# A nanobody on prefoldin subunit 4, variant by variant

The target is prefoldin subunit 4 from Dikarya; the sequence below may be one domain of it. Prefoldin is a co-chaperone that passes unfolded proteins to a chaperonin. The binder is a nanobody, a single antibody domain that usually reaches its target through three loops, CDR1, CDR2 and CDR3. Both chains are numbered sequentially from their first residue.

Target: MLSKRMLSREEEAQIGEEKEKEKEDLEEISAELELADEDDKVPYRIGDSFFSLPVSEVQELLSSSVERINGNVESLGEKLSGLRDEMRELKAALYGRFGRSINLEA

Starting binder: EVQLVESGGGLVQPGGSLRLSCVGSGRTFIFYNIGWYRQAPGQEPEFLARITIVRTITYADSVKGRFTISRDLAKSTVYLQMDYLKPEDTAVYYCNAALLRRGNEAWGQGTQVTVSS

Co-folded model of the target and the binder:
Amino acid sequence: MLSKRMLSREEEAQIGEEKEKEKEDLEEISAELELADEDDKVPYRIGDSFFSLPVSEVQELLSSSVERINGNVESLGEKLSGLRDEMRELKAALYGRFGRSINLEA
Amino acid sequence: EVQLVESGGGLVQPGGSLRLSCVGSGRTFIFYNIGWYRQAPGQEPEFLARITIVRTITYADSVKGRFTISRDLAKSTVYLQMDYLKPEDTAVYYCNAALLRRGNEAWGQGTQVTVSS
């Protein structure tokens, strides 16, 4: 049960890579929109619907999305770091209390 | 993070029609320029059609008037409608998602189209 709630180090790295890739994609898309005419309309998803919005509004929405991604990654990293510290403390307490005789499985 | 899956290929008689689908994944898929290419064995890929983020559509001369590209945003799908198919249209068809400024692109695995009597 604990393994289903805890992310492995590989899963943490994968999530971070996916978020960083999404951020890079959004930044590149924003730069691509600078090449478009300001009068052009671009589809943007809000909820379950798509809206045709001016390029300038979509660029603002993309910038806000990048800012949210940066905050989420930072918050996730802080949460994971805290969980790692908590696990380290628990392991040390168990080892200190029971020592080497607690070789639960080889 | 954009991944593409083509479908809709098959065997069809000359003069027939097929509709290919390119289903994209990822939240940014709708912003990519989506193109269709085909490749026969031993040949270089041939550009067929592209639809951009601002809905500009371009066709290769070889398929203009016979092929139509379109997009369904809700289904995250780009279609290639192929009419009046000829034996020389026989190839593996690929969709591609790309941004113009850098080589950030993805390709599907391809779908076989065979036009034969």
């Amino acid at each position: 049960m604990l393994s289903k709630r805890m992310l492995s180090r590989e899963e943490e790295a994968q999530i971070g890579e996916e978020k960083e890739k999404e951020k890079e994609d959004l930044e590149e898309i924003s730069a691509e929109l600078e090449l478009a005419d300001e009068d052009d309309k671009v589809p943007y998803r809000i909820g379950d619907s798509f809206f045709s919005l001016p390029v300038s509004e979509v660029q603002e929405l993309l910038s806000s999305s990048v800012e949210r991604i940066n905050g989420n990654v930072e918050s996730l990293g802080e949460k994971l770091s805290g969980l790692r510290d908590e696990m380290r403390e628990l392991k040390a307490a168990l080892y200190g209390r029971f020592g080497r005789s607690i070789n639960l499985e080889a | 993070e954009v991944q593409l899956v083509e479908s809709g290929g098959g065997l069809v008689q000359p003069g027939g029609s097929l509709r290919l689908s390119c289903v994209g994944s990822g939240r940014t898929f709708i912003f990519y320029n989506i193109g269709w290419y085909r490749q026969a064995p031993g040949q270089e890929p041939e550009f067929l059609a592209r639809i951009t983020i601002v809905r500009t559509i371009t066709y290769a001369d070889s398929v203009k008037g016979r092929f139509t590209i379109s997009r369904d945003l809700a289904k995250s799908t780009v279609y290639l409608q192929m009419d009046y198919l000829k034996p020389e249209d026989t190839a593996v068809y690929y969709c591609n998602a790309a941004l113009l400024r850098r080589g950030n692109e993805a390709w599907g695995q391809g779908t076989q189209v065979t036009v034969s009597s």

The site combines two surfaces of the target. One is a helical stretch, K21 to L35, where acidic residues (E22, D25, E28, E32, E34) alternate with greasy ones (I29, L33, L35). The other is a strand region with V42, P43, Y44 and F50. A binder here meets negative charge and hydrophobic surface side by side.

The structures are modelled, and each verdict on binding is computed too, from how a structure prediction model rates the interface; nothing here is measured. Each variant is compared with the reference, the best design so far. At the outset the reference is the starting binder, for which the model settles on no reliable placement.

## 1. N104->V

N104->V, in CDR3, is predicted to leave binding about the same, so the starting binder remains the reference. The mutation swaps a polar side chain for a small greasy one. Neither version is placed reliably against the target, so there are no contacts with which to explain the result.

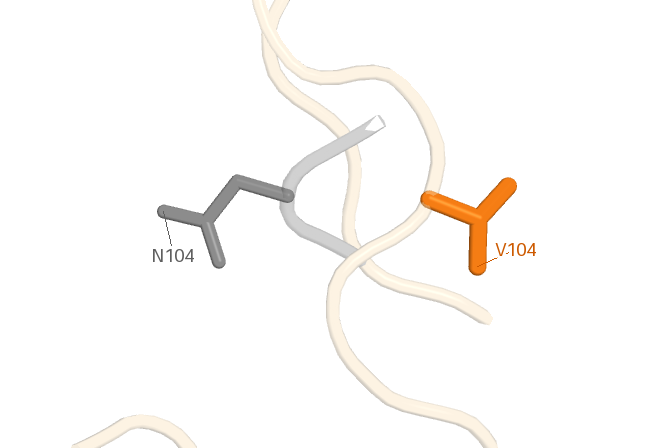
N104->V in close-up, with the old side chain in gray and the new one in orange; target residues would be blue, but none is close enough to be drawn. Throughout, dashed lines are the polar contacts of just the one model drawn; a bond that most other predictions lack is treated as absent in the text.

## 2. L99->N

L99->N, also in CDR3, is a poorer predicted binder than the reference, which stays unchanged. A greasy side chain gives way to a polar one of similar size. With no dependable pose before or after, the contacts cannot say why.

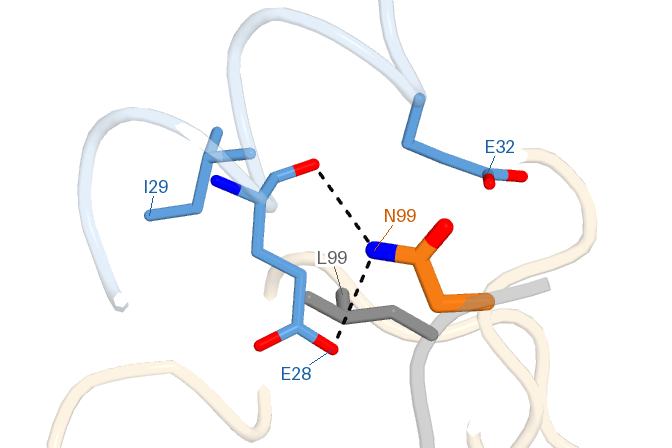
L99->N in close-up, with E28, I29 and E32 of the target.

## 3. F31->D/R55->Q

This variant pairs F31->D in CDR1 with R55->Q in CDR2. Its predicted effect is negative, and the reference is kept. The first mutation replaces an aromatic ring with a negative charge, and the second removes a positive charge. Either could plausibly hurt near an acidic site, but the model places neither version reliably, and the two changes are not separated.

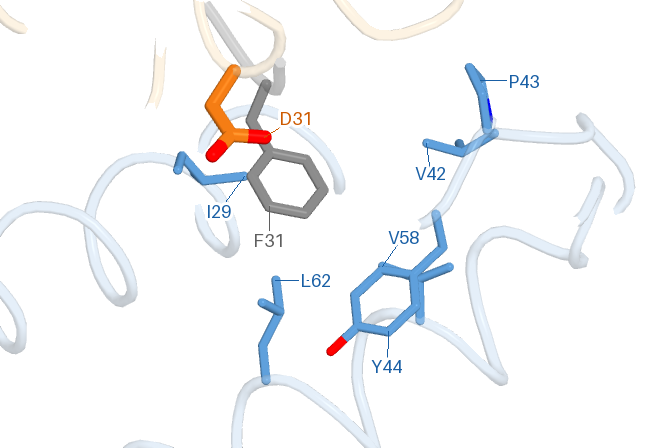
F31->D in close-up, with I29, V42, P43, Y44, V58 and L62 of the target.

## 4. N104->K

N104->K is predicted to boost binding by a large margin, and it becomes the new reference. This is the same CDR3 position as in the first variant, but the new side chain is long and positively charged. The complex now has a confident predicted pose, in which K104 lies against the target's E28 and forms a salt bridge with it. The likely reason is charge: a lysine suits an acidic helix in a way that neither asparagine nor valine can.

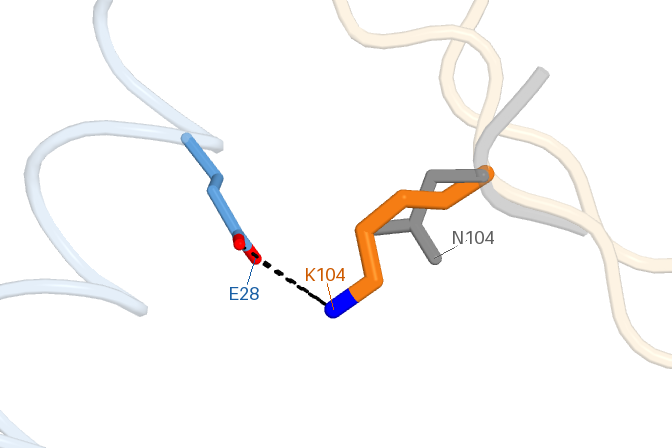
N104->K in close-up, with the old binder laid onto the new pose and E28 of the target.

## 5. L99->N

L99->N, now tried on the lysine-bearing reference, is predicted to diminish binding severely, and the reference stands. Here the contacts can be read. L99 of the binder rests against E28, I29 and E32 on the target's helix; with N99 the confident pose is lost. Since this is the only mutation, the loss belongs to it. Asparagine is probably too polar to replace the greasy contact with I29.

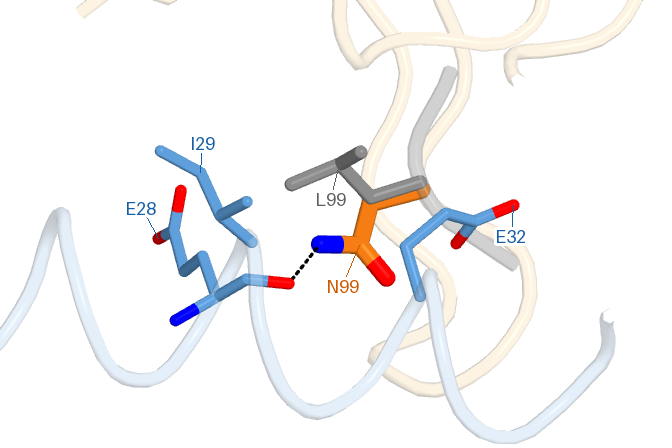
L99->N in close-up, with E28, I29 and E32 of the target.

## 6. F31->I/L99->I

Combining F31->I in CDR1 with L99->I in CDR3 gives a far poorer predicted binder, so the reference is unchanged. In the reference, F31 touches I29, V42 and Y44 of the target, bridging helix and strands, while L99 covers E28, I29 and E32. The variant has no dependable pose. Both new side chains are still greasy, so hydrophobicity alone does not seem to be enough; the loss of the aromatic ring may matter, but the pair cannot be untangled here.

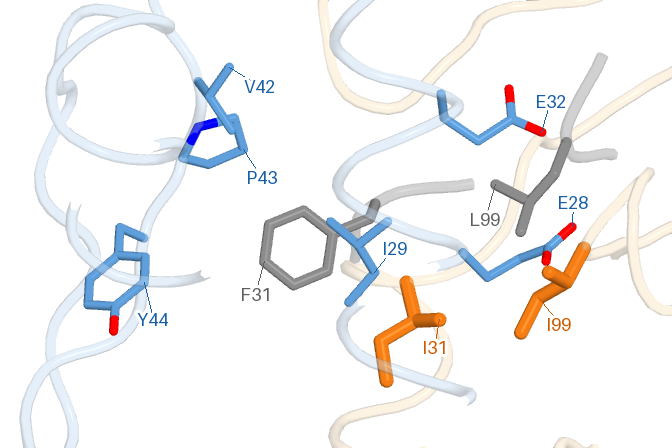
F31->I/L99->I in close-up, with E28, I29, E32, V42, P43 and Y44 of the target.

## 7. F31->Y/I53->V

With F31->Y in CDR1 and I53->V in CDR2, the predicted effect is positive, and this variant becomes the reference. Y31 keeps the contact with I29 and adds a hydrogen bond to the backbone of P43, though the contacts with V42 and Y44 are no longer seen. V53 stays against L33 and also reaches V42. Elsewhere, the binder's I30 now meets P43 and its L100 meets L35. Tyrosine keeps the ring and adds a hydroxyl, which probably helps, but the share due to each mutation is unknown.

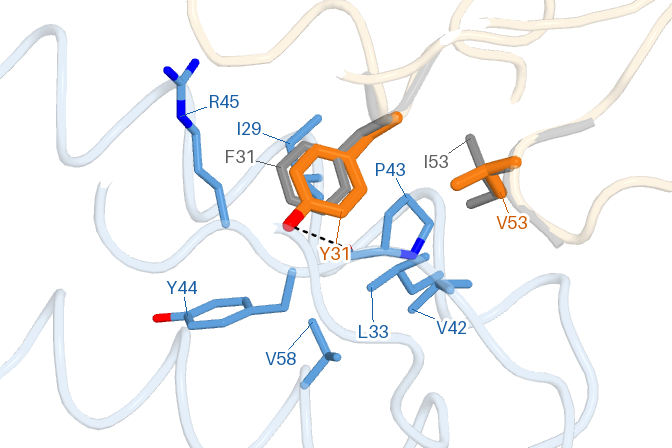
F31->Y/I53->V in close-up, with I29, L33, V42, P43, Y44 and R45 among the target residues drawn.

## 8. R55->G/K104->S

Pairing R55->G in CDR2 with K104->S in CDR3 is predicted to diminish binding, and the reference is retained. R55 makes only marginal contact with K41 and S52 of the target, and G55 makes none that lasts. K104 loses its salt bridge with E28, and S104 offers a hydrogen bond to the same residue instead. New contacts from L99 to E28 and from R102 to A31 do not make up the difference. The lost positive charge is the likelier cause, though the two mutations were made together.

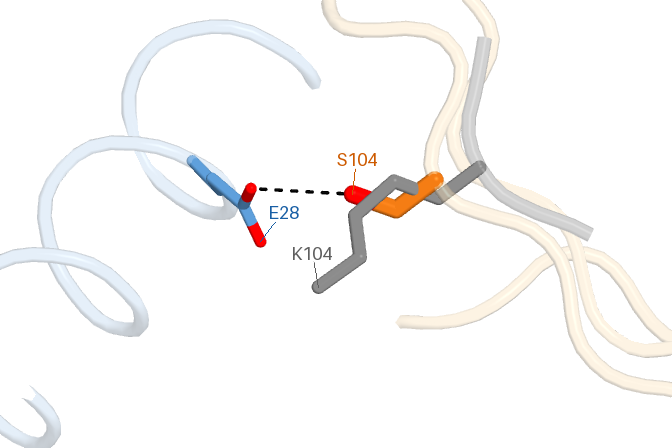
K104->S in close-up, with E28 of the target.

## 9. I30->P/L99->M

I30->P in CDR1 with L99->M in CDR3 makes a better predicted binder, and it is carried forward as the reference. I30 touches P43 and F50; P30 keeps only F50, while the neighboring Y31 picks up P43. In CDR3, M99 holds I29 and E32 and regains contact with E28. Methionine is long, flexible and greasy, which may suit this stretch of helix, but the gain cannot be assigned to either mutation alone.

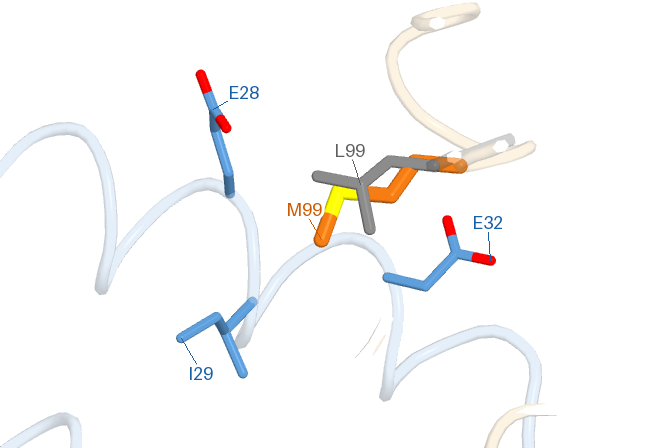
L99->M in close-up, with E28, I29 and E32 of the target.

## 10. Y31->W/L100->A

Y31->W in CDR1 together with L100->A in CDR3 is predicted to weaken binding greatly, so the reference does not move. W31 keeps the contacts with I29 and P43 and the hydrogen bond to the P43 backbone, and even adds Y44. L100 loses its side-chain contact with L35 when cut back to alanine, while its backbone hydrogen bond to E32 survives. The contacts lost look too few for so large a drop, and it remains unexplained.

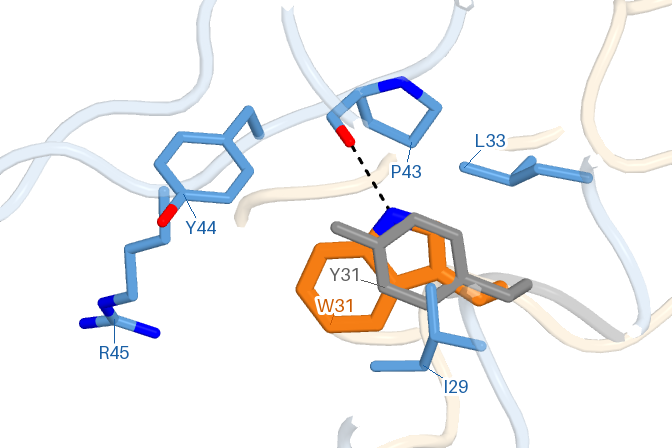
Y31->W in close-up, with I29, L33, P43, Y44 and R45 of the target.

## 11. V54->F/R101->N

Adding V54->F in CDR2 and R101->N in CDR3 leaves predicted binding about level, and the reference is kept. F54 spreads from D40 to A36 and V42 as well. R101 contacts A31 and L35 and makes a salt bridge with E34; N101 gives up that bridge but hydrogen-bonds to the backbone of E32, and its own backbone bond to E32 persists. Other contacts come and go: R102 gains a salt bridge with E28, while N33 loses its hydrogen bond to E32. Gains and losses may roughly cancel.

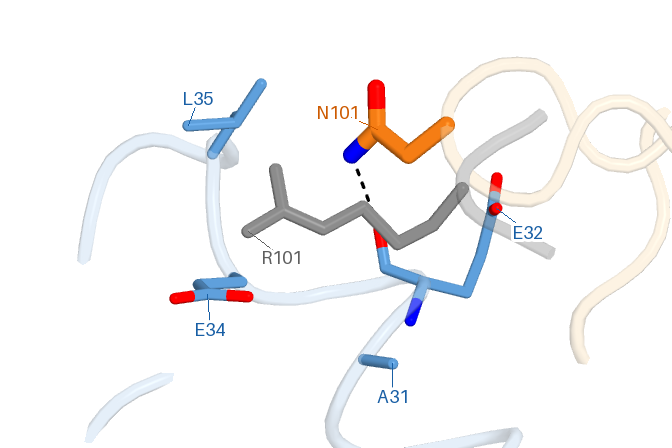
R101->N in close-up, with A31, E32, E34 and L35 of the target.

## 12. Y31->L/R101->Y

Y31->L with R101->Y is a much poorer predicted binder, and the reference holds. Y31 supplies the contacts with I29 and P43 and the hydrogen bond to the P43 backbone; R101 supplies the salt bridge with E34. The variant has no reliable pose. Leucine is greasy but has neither ring nor hydroxyl, which could account for the loss, although R101->Y changes at the same time.

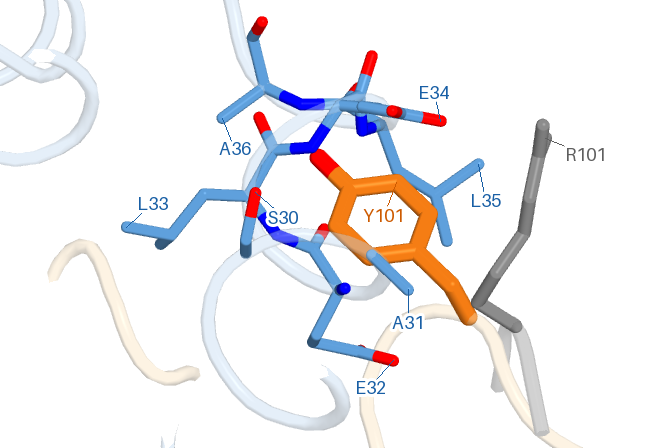
R101->Y in close-up, with the variant laid onto the earlier design's pose and A31, E32, E34 and L35 among the target residues drawn.

## 13. R55->G/R101->N

For R55->G in CDR2 plus R101->N in CDR3, the predicted effect is close to nil, and the reference stays. Residue 55 has no steady contact with the target in either version. N101 loses the salt bridge with E34 but still touches A31 and L35, and its side chain hydrogen-bonds to the backbone of A31. A polar side chain appears able to stand in for arginine here.

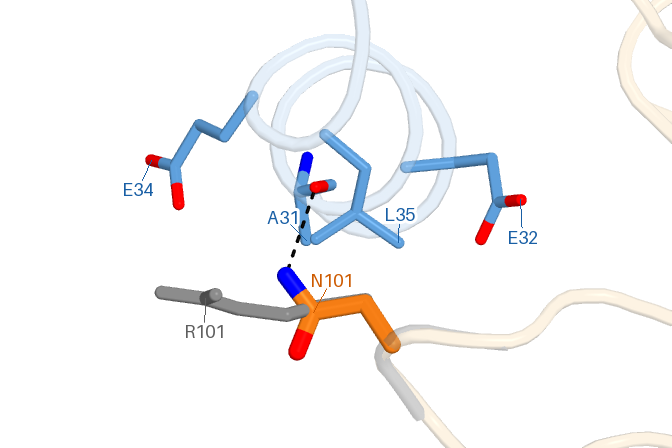
R101->N in close-up, with A31, E32, E34 and L35 of the target.

## 14. R101->Y/R102->N

R101->Y/R102->N, two neighboring CDR3 mutations, also comes out about even with the reference, which is kept. Y101 retains A31 and the backbone hydrogen bond to E32 but loses L35 and the salt bridge with E34. N102 trades arginine's contact with E28 for a hydrogen bond to it. Since R101->Y is tolerated here, the heavy loss in variant 12 more likely traces to Y31->L.

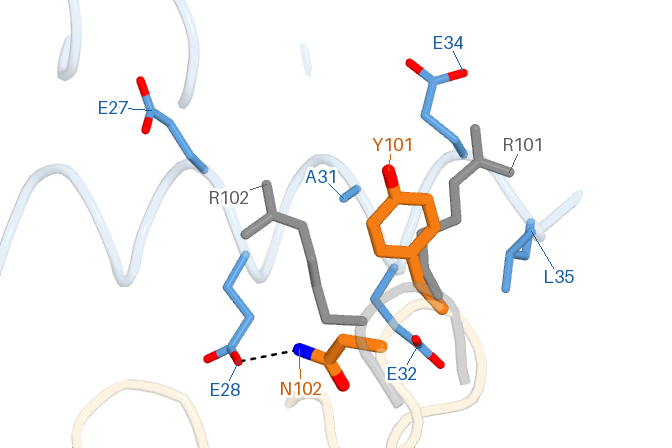
R101->Y/R102->N in close-up, with E27, E28, A31, E32, E34 and L35 of the target.

## 15. R102->D/K104->G

R102->D/K104->G, again within CDR3, is predicted to diminish binding drastically, and the reference remains. Both original residues engage E28, K104 through a salt bridge; D102 and G104 have no steady contact with the target. The likely problem is charge, since two positive side chains vanish and a negative one arrives beside an acidic helix. How the damage divides between them is not known.

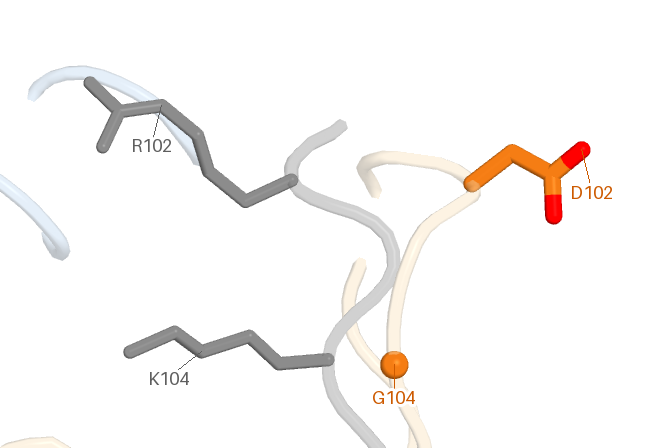
R102->D/K104->G in close-up, with the old binder laid onto the new pose and no target residue close enough to be drawn.

## 16. M99->L/L100->M

Exchanging the two greasy residues, M99->L and L100->M, makes little predicted difference, and the reference is unchanged. L99 keeps E28 and E32 but not I29. M100 loses the contact with L35, yet the backbone hydrogen bond to E32 remains. Both positions stay hydrophobic and of similar size, which may be why the swap is tolerated.

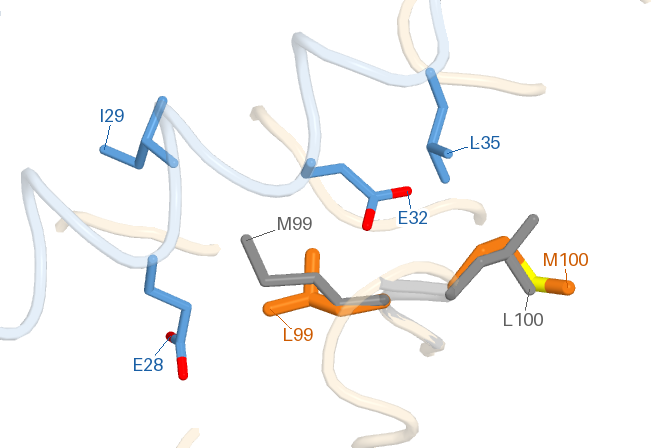
M99->L/L100->M in close-up, with E28, I29, E32 and L35 of the target.

## 17. Y31->S

Y31->S, a single mutation in CDR1, is predicted to cut binding sharply, and the reference stands. Y31 touches I29 and P43 and hydrogen-bonds to the P43 backbone; with S31 the confident pose disappears. Serine keeps a hydroxyl but has no ring, so the hydroxyl alone is evidently not enough in the model.

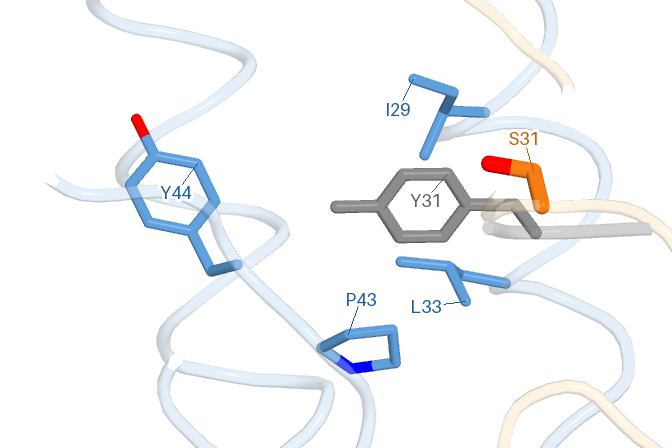
Y31->S in close-up, with the variant laid onto the earlier design's pose and I29, L33, P43 and Y44 of the target.

## 18. L100->G

L100->G, a lone CDR3 mutation, is a poorer predicted binder, and the reference is not replaced. The backbone hydrogen bond to E32 survives, but the contact with L35 goes, as do N33's hydrogen bond to E32 and M99's contact with I29. Losing the greasy side chain is the probable cause.

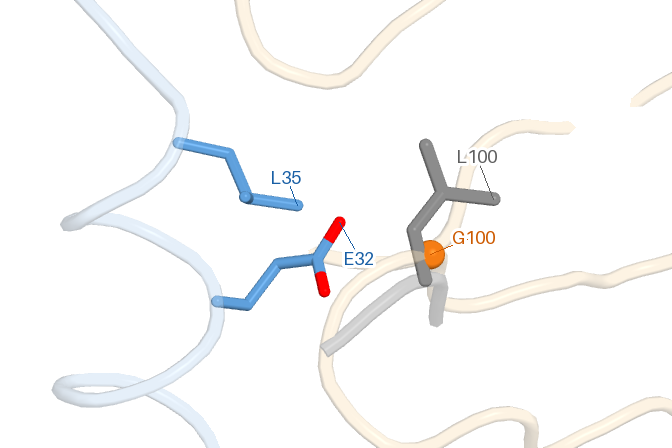
L100->G in close-up, with E32 and L35 of the target.

## The best design

The best design is the reference set by variant 9. It carries N104->K, F31->Y, I53->V, I30->P and L99->M, and is predicted to bind far better than the starting binder.

Final binder: EVQLVESGGGLVQPGGSLRLSCVGSGRTFPYYNIGWYRQAPGQEPEFLARITVVRTITYADSVKGRFTISRDLAKSTVYLQMDYLKPEDTAVYYCNAAMLRRGKEAWGQGTQVTVSS

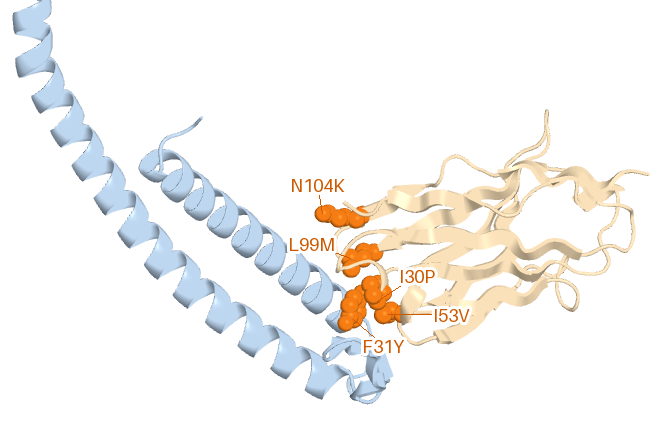
The whole final complex, with the target in pale blue, the binder in pale orange and the side chains that differ from the start as orange spheres.

## What this target wants from a binder

The predictions favor a binder that answers the acidic helix with positive charge and fills the greasy surface beside it. The clearest case is position 104, where lysine pairs with E28. Serine and glycine there each accompany a predicted loss, though always alongside a second mutation.

Position 31 favors an aromatic ring between I29 and P43, with tyrosine in the best design. Serine fails on its own; isoleucine, leucine and aspartate fail in pairs. Tryptophan also fails in a pair, so a ring may not be sufficient.

Position 99 favors a flexible greasy side chain, leucine or methionine, against the helix around I29. Asparagine is the one to avoid, having lost on its own against two references. Position 100 favors a greasy side chain near L35: glycine weakens predicted binding, while methionine is tolerated alongside M99->L.

Other positions are more forgiving. At 101, asparagine and tyrosine can each replace arginine at little predicted cost, so the salt bridge with E34 looks dispensable. At 102, asparagine is tolerated beside R101->Y, whereas aspartate appears only in a variant that loses badly; negative charge facing this helix is best avoided. Position 55 seems to matter little in the final pose. The benefits of P30 and V53 remain unproven, since each arrived with a partner.